The target was a putative TonB-system TPR domain protein from Cyanophyceae, possibly a single domain of it: MKLGITKGLALGKLGRLDDAIASYDNALEFKPDDHQAWYNRGVALGNIGRFDDAIASYDKALEIKPDDPSVYYNKACAYALQNKIQLAIENLQQAINLDVKYKDMAKTNTDFDSIRDNEQFQELLQ

The starting binder was a helical miniprotein of 83 residues: SDEEEEEEIEELVEVFKDHAERQASIGGAEELMREITEVLMEVVPLEVAIEIARRAAERTDSKSLAKLFEKARKELEKALAKQ

Structure prediction before any mutation:
Amino acid sequence: MKLGITKGLALGKLGRLDDAIASYDNALEFKPDDHQAWYNRGVALGNIGRFDDAIASYDKALEIKPDDPSVYYNKACAYALQNKIQLAIENLQQAINLDVKYKDMAKTNTDFDSIRDNEQFQELLQ
Amino acid sequence: SDEEEEEEIEELVEVFKDHAERQASIGGAEELMREITEVLMEVVPLEVAIEIARRAAERTDSKSLAKLFEKARKELEKALAKQ
Repeated sequence: MKLGITKGLALGKLGRLDDAIASYDNALEFKPDDHQAWYNRGVALGNIGRFDDAIASYDKALEIKPDDPSVYYNKACAYALQNKIQLAIENLQQAINLDVKYKDMAKTNTDFDSIRDNEQFQELLQ
Repeated sequence: SDEEEEEEIEELVEVFKDHAERQASIGGAEELMREITEVLMEVVPLEVAIEIARRAAERTDSKSLAKLFEKARKELEKALAKQ
């Protein structure tokens, strides 16, 4: 059953981010081990600047599916926006290890702008 | 299942109808119609998006919102014809 996930996605794209989070929470009451619901909840929380809560949701998603590069990538974005440089680099490295496309994506993603001068970050994108 | 798909359609109809009703006082009908069609195309297949727009047009009490959803349906039908 994907009912709360599609509703949450629609609400998020309409800019109704708190309603999207509530919809994902309803889905998680029904199926607490739904990787997609935890991941999308994290994305919505990140979009409203609740980075610690977003990371907690991403960690739940990774408990369910540990090899999802998109979750590591979005964790890296959240850490970068918090200026937690080493955690951002560690999670970005993991995303790139799982799917190399994230290397090119990180080059232009403005979420990483505050850490772009970091030597380890620059080496990661080589 | 068909039952799960029908429930999803019904919940989405209420989401888009409620959104349109909340935004109606802003007076940007063309922008609202464009937003609705774009979001529908991002979250469901075009055939489902068309059905959602059709049902929302039938259910709204507002004649101006019904026209908005009919315009959205027609834009979605144009998009489907291009596939």

The site lay near the target's N terminus, where a helix presented Thr6 and the nonpolar Leu9, Ala10, Leu11 and Leu14 alongside Lys7 and Lys13. Target Met1, Leu3 and Arg16 occupied the flanking loops, with Asp19 just beyond. The binder met this surface with its first two helices.

All structures, and all judgments of whether a change helped or harmed binding, came from computation rather than measurement. Each candidate was made by replacements in the incumbent, the best binder so far, and was compared with it.

## Candidate 1: positions 17 and 18

Consider lysine 17 to methionine with aspartate 18 to glutamine, which were predicted to improve binding greatly. In helix 1, Asp18 had formed a salt bridge with target Arg16, whereas Gln18 made no lasting contact, nor did either residue at position 17. Binder Val39 newly reached target Ala10. The bridge was evidently dispensable, but these contacts hardly explained so large a gain. This candidate became the incumbent.

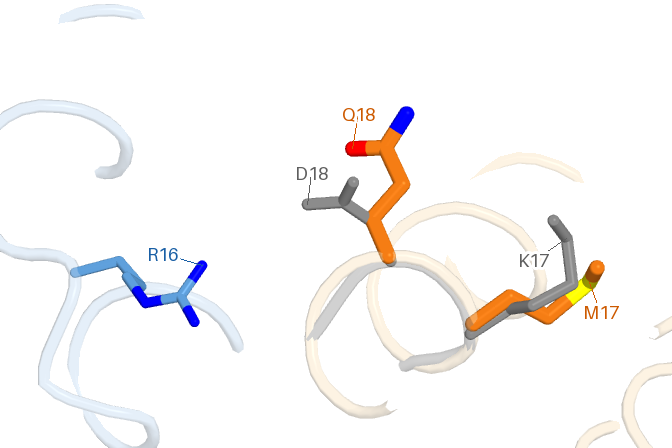
Aspartate 18 to glutamine and lysine 17 to methionine near target Arg16, with old side chains gray, new ones orange and target residues blue. Dashes in these pictures mark polar contacts in a single prediction; the text follows the consensus of the predictions, so the two can differ.

## Candidate 2: positions 35 and 42

For glutamate 35 to lysine and glutamate 42 to arginine, the model returned severely impaired binding. In helix 2, Glu35 had rested against target Leu14, and Glu42 had formed a salt bridge with target Lys13. The candidate could not be placed reliably on the target, perhaps because both charge reversals faced a site already rich in positive groups. It was discarded.

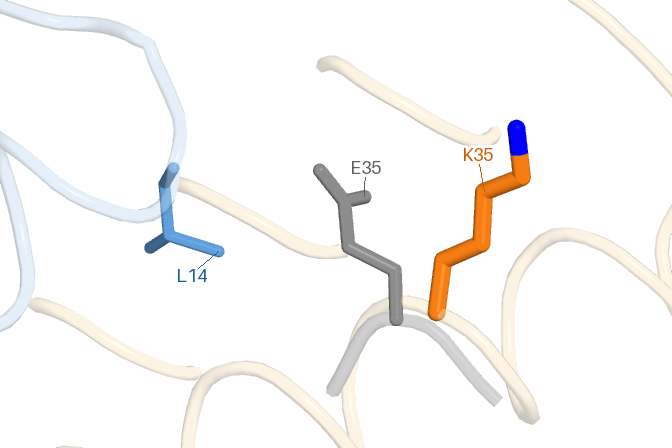
Glutamate 35 to lysine beside target Leu14, with the candidate superimposed on the incumbent's pose.

## Candidate 3: positions 8, 26 and 33

After glutamate 8 to valine, isoleucine 26 to lysine and methionine 33 to arginine, predicted affinity improved. Val8, in helix 1, gave up the glutamate's hydrogen bond to target Thr6 but still touched target Leu3 and Thr6 and added Met1. Binder Val44 and Val48 also met that methionine, while positions 26 and 33 stayed outside the interface. A nonpolar side chain plausibly suited this greasy patch, although its effect was not isolated. All three replacements were carried forward.

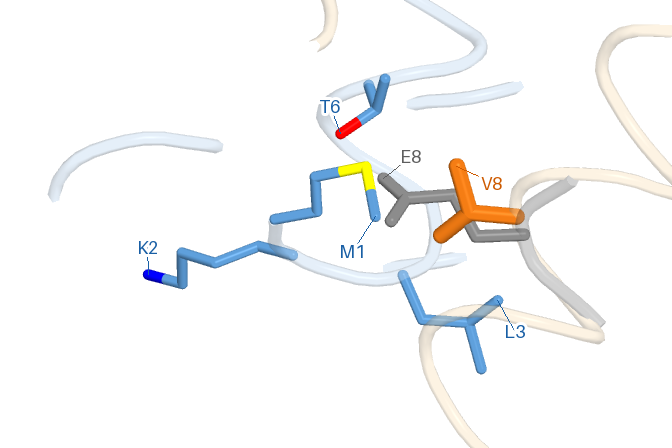
Glutamate 8 to valine among target Met1, Lys2, Leu3 and Thr6.

## Candidate 4: positions 11, 29 and 63

When the binder underwent glutamate 11 to aspartate, alanine 29 to proline and lysine 63 to proline, its complex was expected to form about as readily. The shorter acid in helix 1 still lay against target Lys7, and binder Glu4 gained contact with target Leu3. Positions 29 and 63, in helices 2 and 4, engaged the target neither before nor after. The incumbent stood.

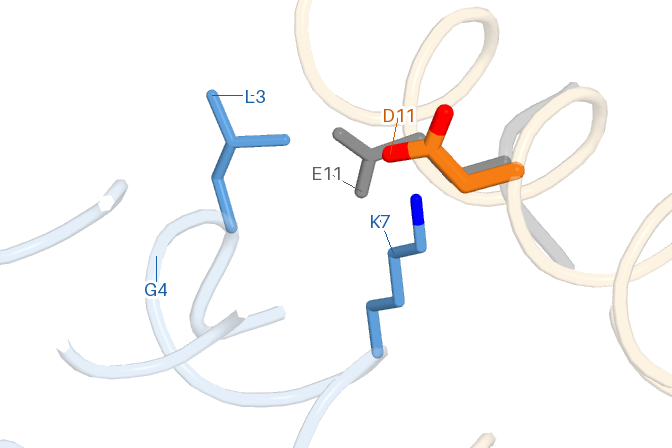
Glutamate 11 to aspartate near target Leu3, Gly4 and Lys7.

## Candidate 5: positions 8, 19, 35 and 43

Introducing valine 8 to methionine, histidine 19 to tyrosine, glutamate 35 to tryptophan and valine 43 to tryptophan made modelled binding much weaker. Val8 had covered the target's N-terminal patch, His19 and Glu35 had touched target Leu14, and Val43 had fitted against target Leu9, Ala10 and Lys13. No dependable bound arrangement emerged, suggesting that four enlarged side chains overcrowded the interface. None was kept.

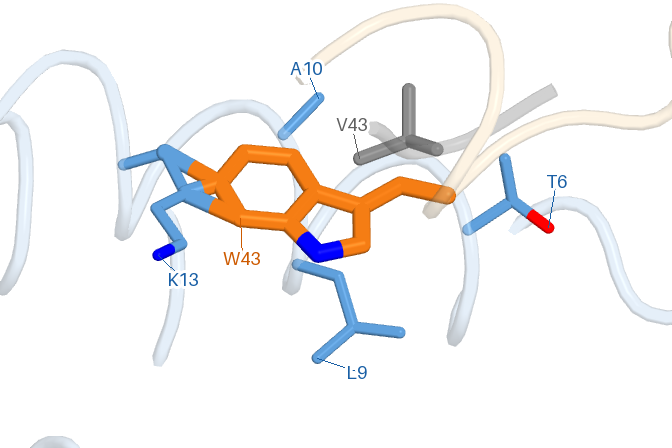
Valine 43 to tryptophan with target Thr6, Leu9, Ala10 and Lys13.

## Candidate 6: positions 11 and 24

The computed result for glutamate 11 to aspartate with alanine 24 to serine was far weaker binding. Asp11 retained contact with target Lys7, but binder Val44 and Val48 lost target Met1. Because Asp11 had been tolerated in candidate 4, suspicion fell on position 24, although neither residue there held the target. Serine favors helices less than alanine does and may have unsettled helix 1. The incumbent remained.

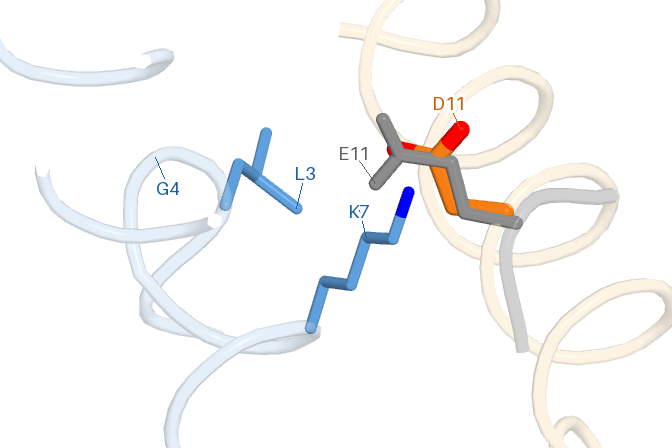
Glutamate 11 to aspartate alongside target Leu3, Gly4 and Lys7.

## Candidate 7: positions 4 and 78

Consider next glutamate 4 to alanine and lysine 78 to alanine, which left predicted binding about the same. These positions, in helices 1 and 4, had no persistent target contact with either side chain, so trimming them presumably cost the interface little. The pair was not adopted.

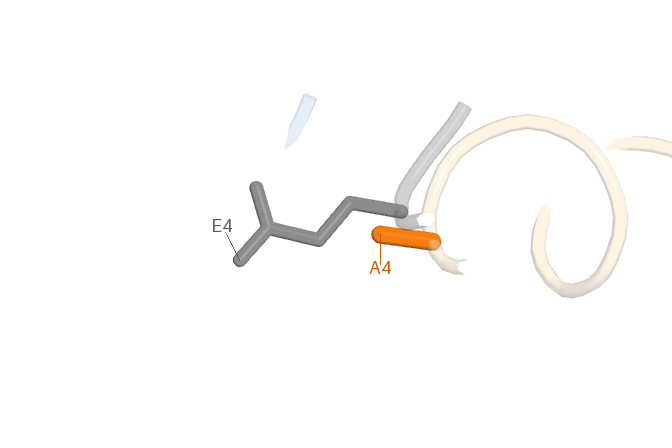
Glutamate 4 to alanine, with no target residue near enough to be drawn.

## Candidate 8: positions 5 and 7

Model output for glutamate 5 to arginine and glutamate 7 to arginine indicated greatly impaired binding. Early in helix 1, Arg5 preserved the contact with target Met1, but Arg7 only grazed target Leu3, where Glu7 had packed. Binder Glu11 also lost target Lys7. Repulsion from target Lys2 and Lys7 was a plausible cause, and the candidate was set aside.

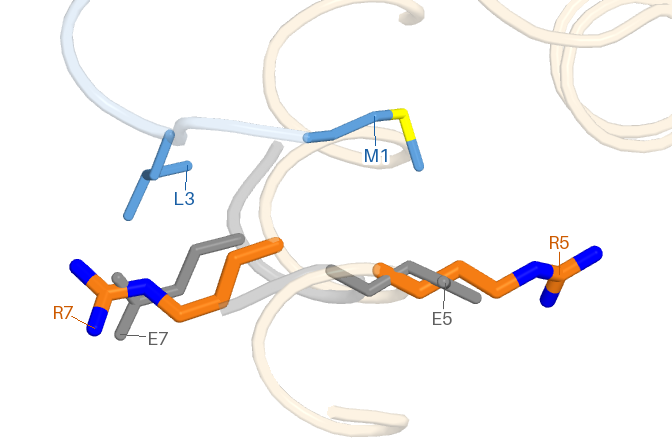
Glutamates 5 and 7 to arginine near target Met1 and Leu3.

## Candidate 9: positions 11 and 50

Following glutamate 11 to aspartate and isoleucine 50 to valine, computed affinity was essentially unchanged. Each replacement removed one methylene group while preserving chemical character. Asp11 again lay against target Lys7, and position 50, in helix 3, remained outside the interface. The incumbent was retained.

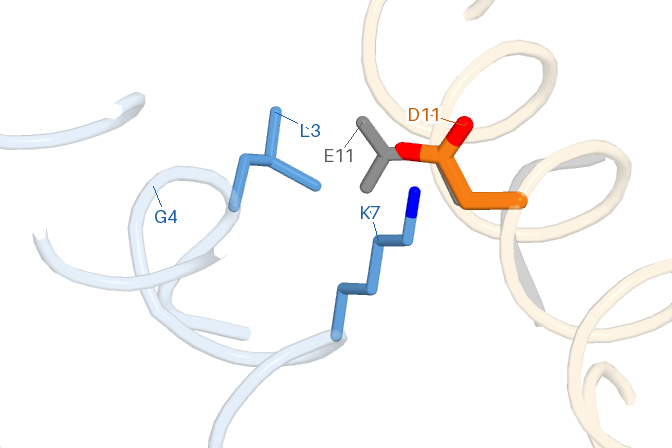
Glutamate 11 to aspartate with target Leu3, Gly4 and Lys7.

## Candidate 10: positions 5, 42 and 43

With glutamate 5 to threonine, glutamate 42 to tryptophan and valine 43 to methionine, the complex was predicted to form far less readily. Position 5 lost target Met1. Trp42 touched target Leu9 and Lys13 but could not preserve the salt bridge, and Met43 exchanged target Lys13 for Thr6. Binder Val8 meanwhile lost target Thr6, and binder Phe16 and Val39 lost target Ala10. The added bulk on helix 2 may have propped the surfaces apart. The candidate was rejected.

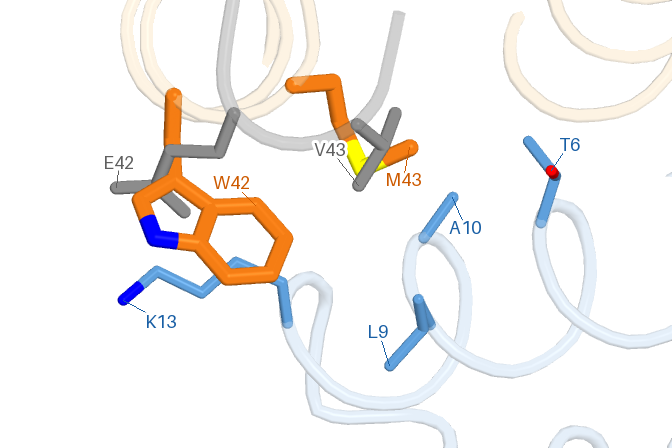
Valine 43 to methionine and glutamate 42 to tryptophan with target Thr6, Leu9, Ala10 and Lys13.

## Candidate 11: positions 5, 7 and 35

Adding glutamate 5 to phenylalanine, glutamate 7 to phenylalanine and glutamate 35 to valine made little difference to expected binding. Phe5 kept target Met1, Phe7 lost target Leu3, and Val35 only brushed target Leu14. Binder Glu4 gained target Leu3, while binder Val48 lost target Met1. All three acids thus seemed dispensable, hinting that candidate 8 had suffered from its arginines more than from its missing glutamates. The incumbent stayed.

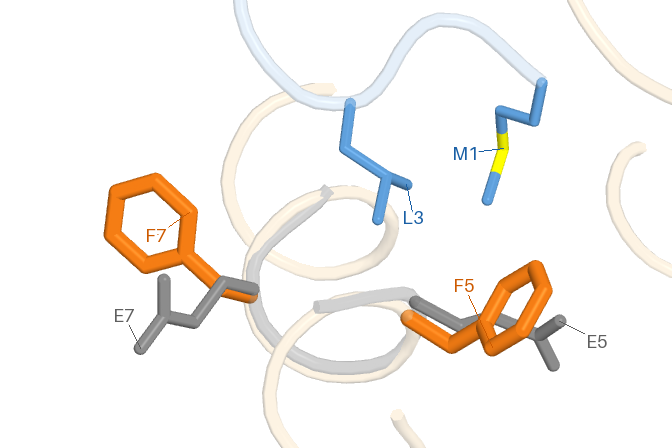
Glutamates 5 and 7 to phenylalanine near target Met1 and Leu3.

## Candidate 12: positions 16, 19 and 22

Computation for phenylalanine 16 to proline, histidine 19 to glutamate and arginine 22 to phenylalanine gave much weaker binding. Phe16 had covered target Ala10 and Leu14, His19 had shared that leucine, and Arg22 had lain along target Arg16. The new binder found no convincing placement and was dropped. Proline, which lacks a backbone amide hydrogen, may have disrupted helix 1 besides removing an aromatic contact, though the three effects were not separated.

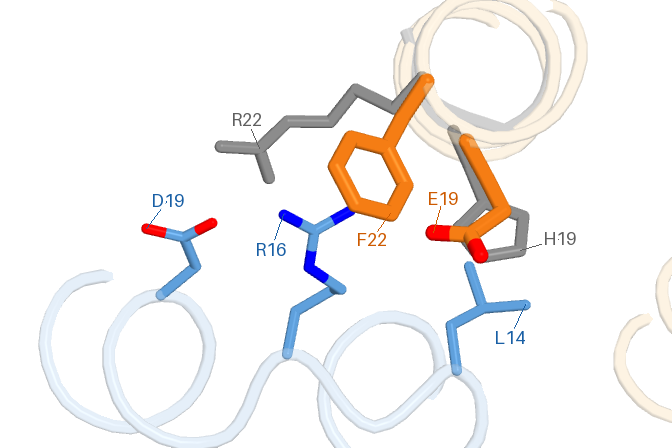
Histidine 19 to glutamate and arginine 22 to phenylalanine near target Leu14, Arg16 and Asp19, with the candidate superimposed on the incumbent's pose.

## Candidate 13: positions 11, 12 and 43

Consider glutamate 11 to glycine, leucine 12 to lysine and valine 43 to alanine, which sharply worsened predicted binding. Glu11 had touched target Lys7, Leu12 target Thr6 and Lys7, and Val43 target Leu9, Ala10 and Lys13. No trustworthy complex was obtained. Glycine could have loosened helix 1, lysine could have repelled target Lys7, and alanine could have left a gap. The incumbent was kept.

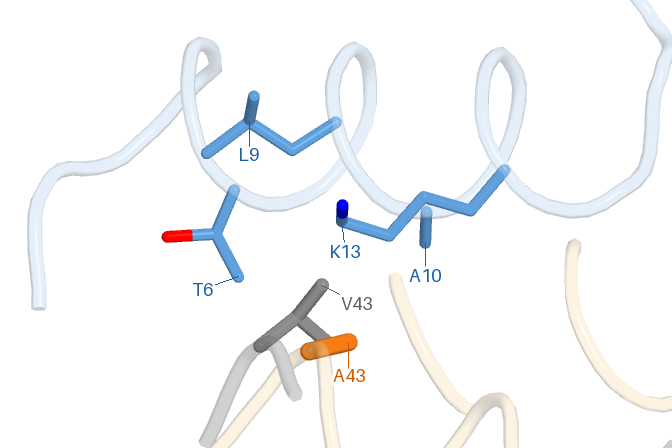
Valine 43 to alanine near target Thr6, Leu9, Ala10 and Lys13, with the candidate superimposed on the incumbent's pose.

## Candidate 14: positions 5, 11 and 19

For glutamate 5 to threonine, glutamate 11 to arginine and histidine 19 to serine, the model reported strongly impaired binding. The binder sat differently: position 5 left target Met1, position 11 moved from target Lys7 to Lys13, and position 19 left target Leu14 to hydrogen-bond with target Thr6. A positive charge facing target Lys7 and reduced cover of target Leu14 may have undermined the original arrangement. These replacements went no further.

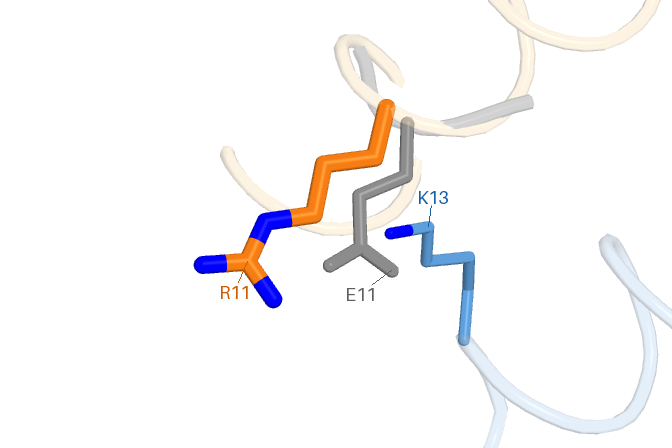
Glutamate 11 to arginine beside target Lys13, with the incumbent superimposed on the candidate's pose.

## Candidate 15: positions 22 and 37

After arginine 22 to aspartate and threonine 37 to isoleucine, modelled affinity was reduced. Arg22, in helix 1, had lain close to the like charge of target Arg16, and Asp22 formed a salt bridge there instead. Position 37, in helix 2, had no stable contact in either form. This seemingly favorable exchange did not explain the decline, and the incumbent held.

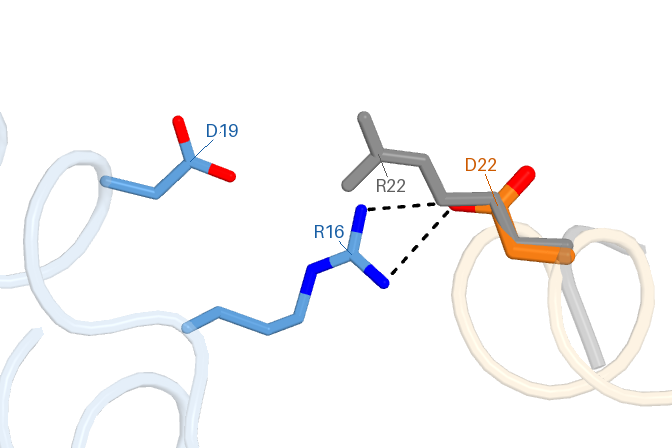
Arginine 22 to aspartate near target Arg16 and Asp19.

## Candidate 16: positions 4, 8, 11 and 42

When the binder underwent glutamate 4 to alanine, valine 8 to leucine, glutamate 11 to aspartate and glutamate 42 to aspartate, its complex was expected to form more readily. Leu8 kept target Met1, Leu3 and Thr6, Asp11 kept target Lys7, and Asp42 preserved the salt bridge to target Lys13. Ala4 skimmed target Leu3 and binder Val43 gained target Thr6, while binder Glu7 and Val48 lost target Leu3 and Met1, respectively. Leucine may have filled the nonpolar patch better, and shorter acids may have allowed a closer approach, but no replacement could be credited alone. All four were adopted.

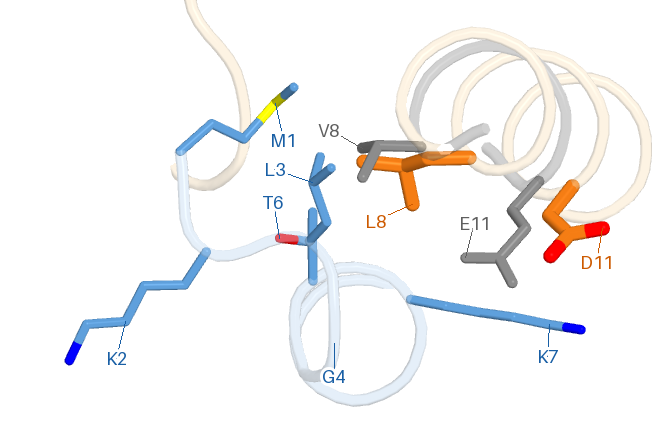
Valine 8 to leucine and glutamate 11 to aspartate with target Met1, Lys2, Leu3, Gly4, Thr6 and Lys7.

## The resulting binder

Candidate 16 was the best design overall, with a confidently modelled interface and far better predicted binding than the start. Its sequence was: SDEAEEELIEDLVEVFMQHAERQASKGGAEELRREITEVLMDVVPLEVAIEIARRAAERTDSKSLAKLFEKARKELEKALAKQ

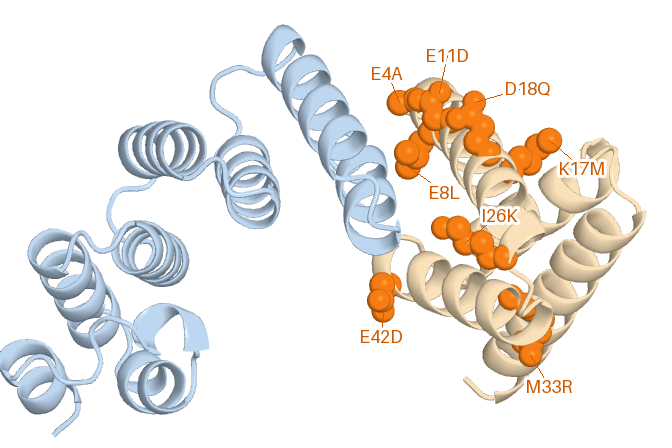
The whole final complex, with the target pale blue, the binder pale orange and side chains that differ from the start as orange spheres.

The predictions favored a nonpolar binder face closely fitted to the target helix. Leu8 covered target Met1, Leu3 and Thr6, with binder Val44 and Pro45 also meeting the methionine. Leu12 and Val15 lay along target Lys7, while binder Phe16, Val39 and Val43 surrounded target Ala10, and binder His19 helped cover target Leu14. At position 43, valine fared better than combinations containing either larger or smaller residues.

Around this face, the favored designs kept acids at binder positions 11 and 42, opposite target Lys7 and Lys13. They also retained His19 and Arg22, which in the final model formed a hydrogen bond to target Arg16 and a salt bridge to target Asp19, respectively. Although replacements were always tested in groups, the predictions argued against new positive charges facing the target's lysines, tryptophans on the contact face of helix 2, and proline in the middle of helix 1.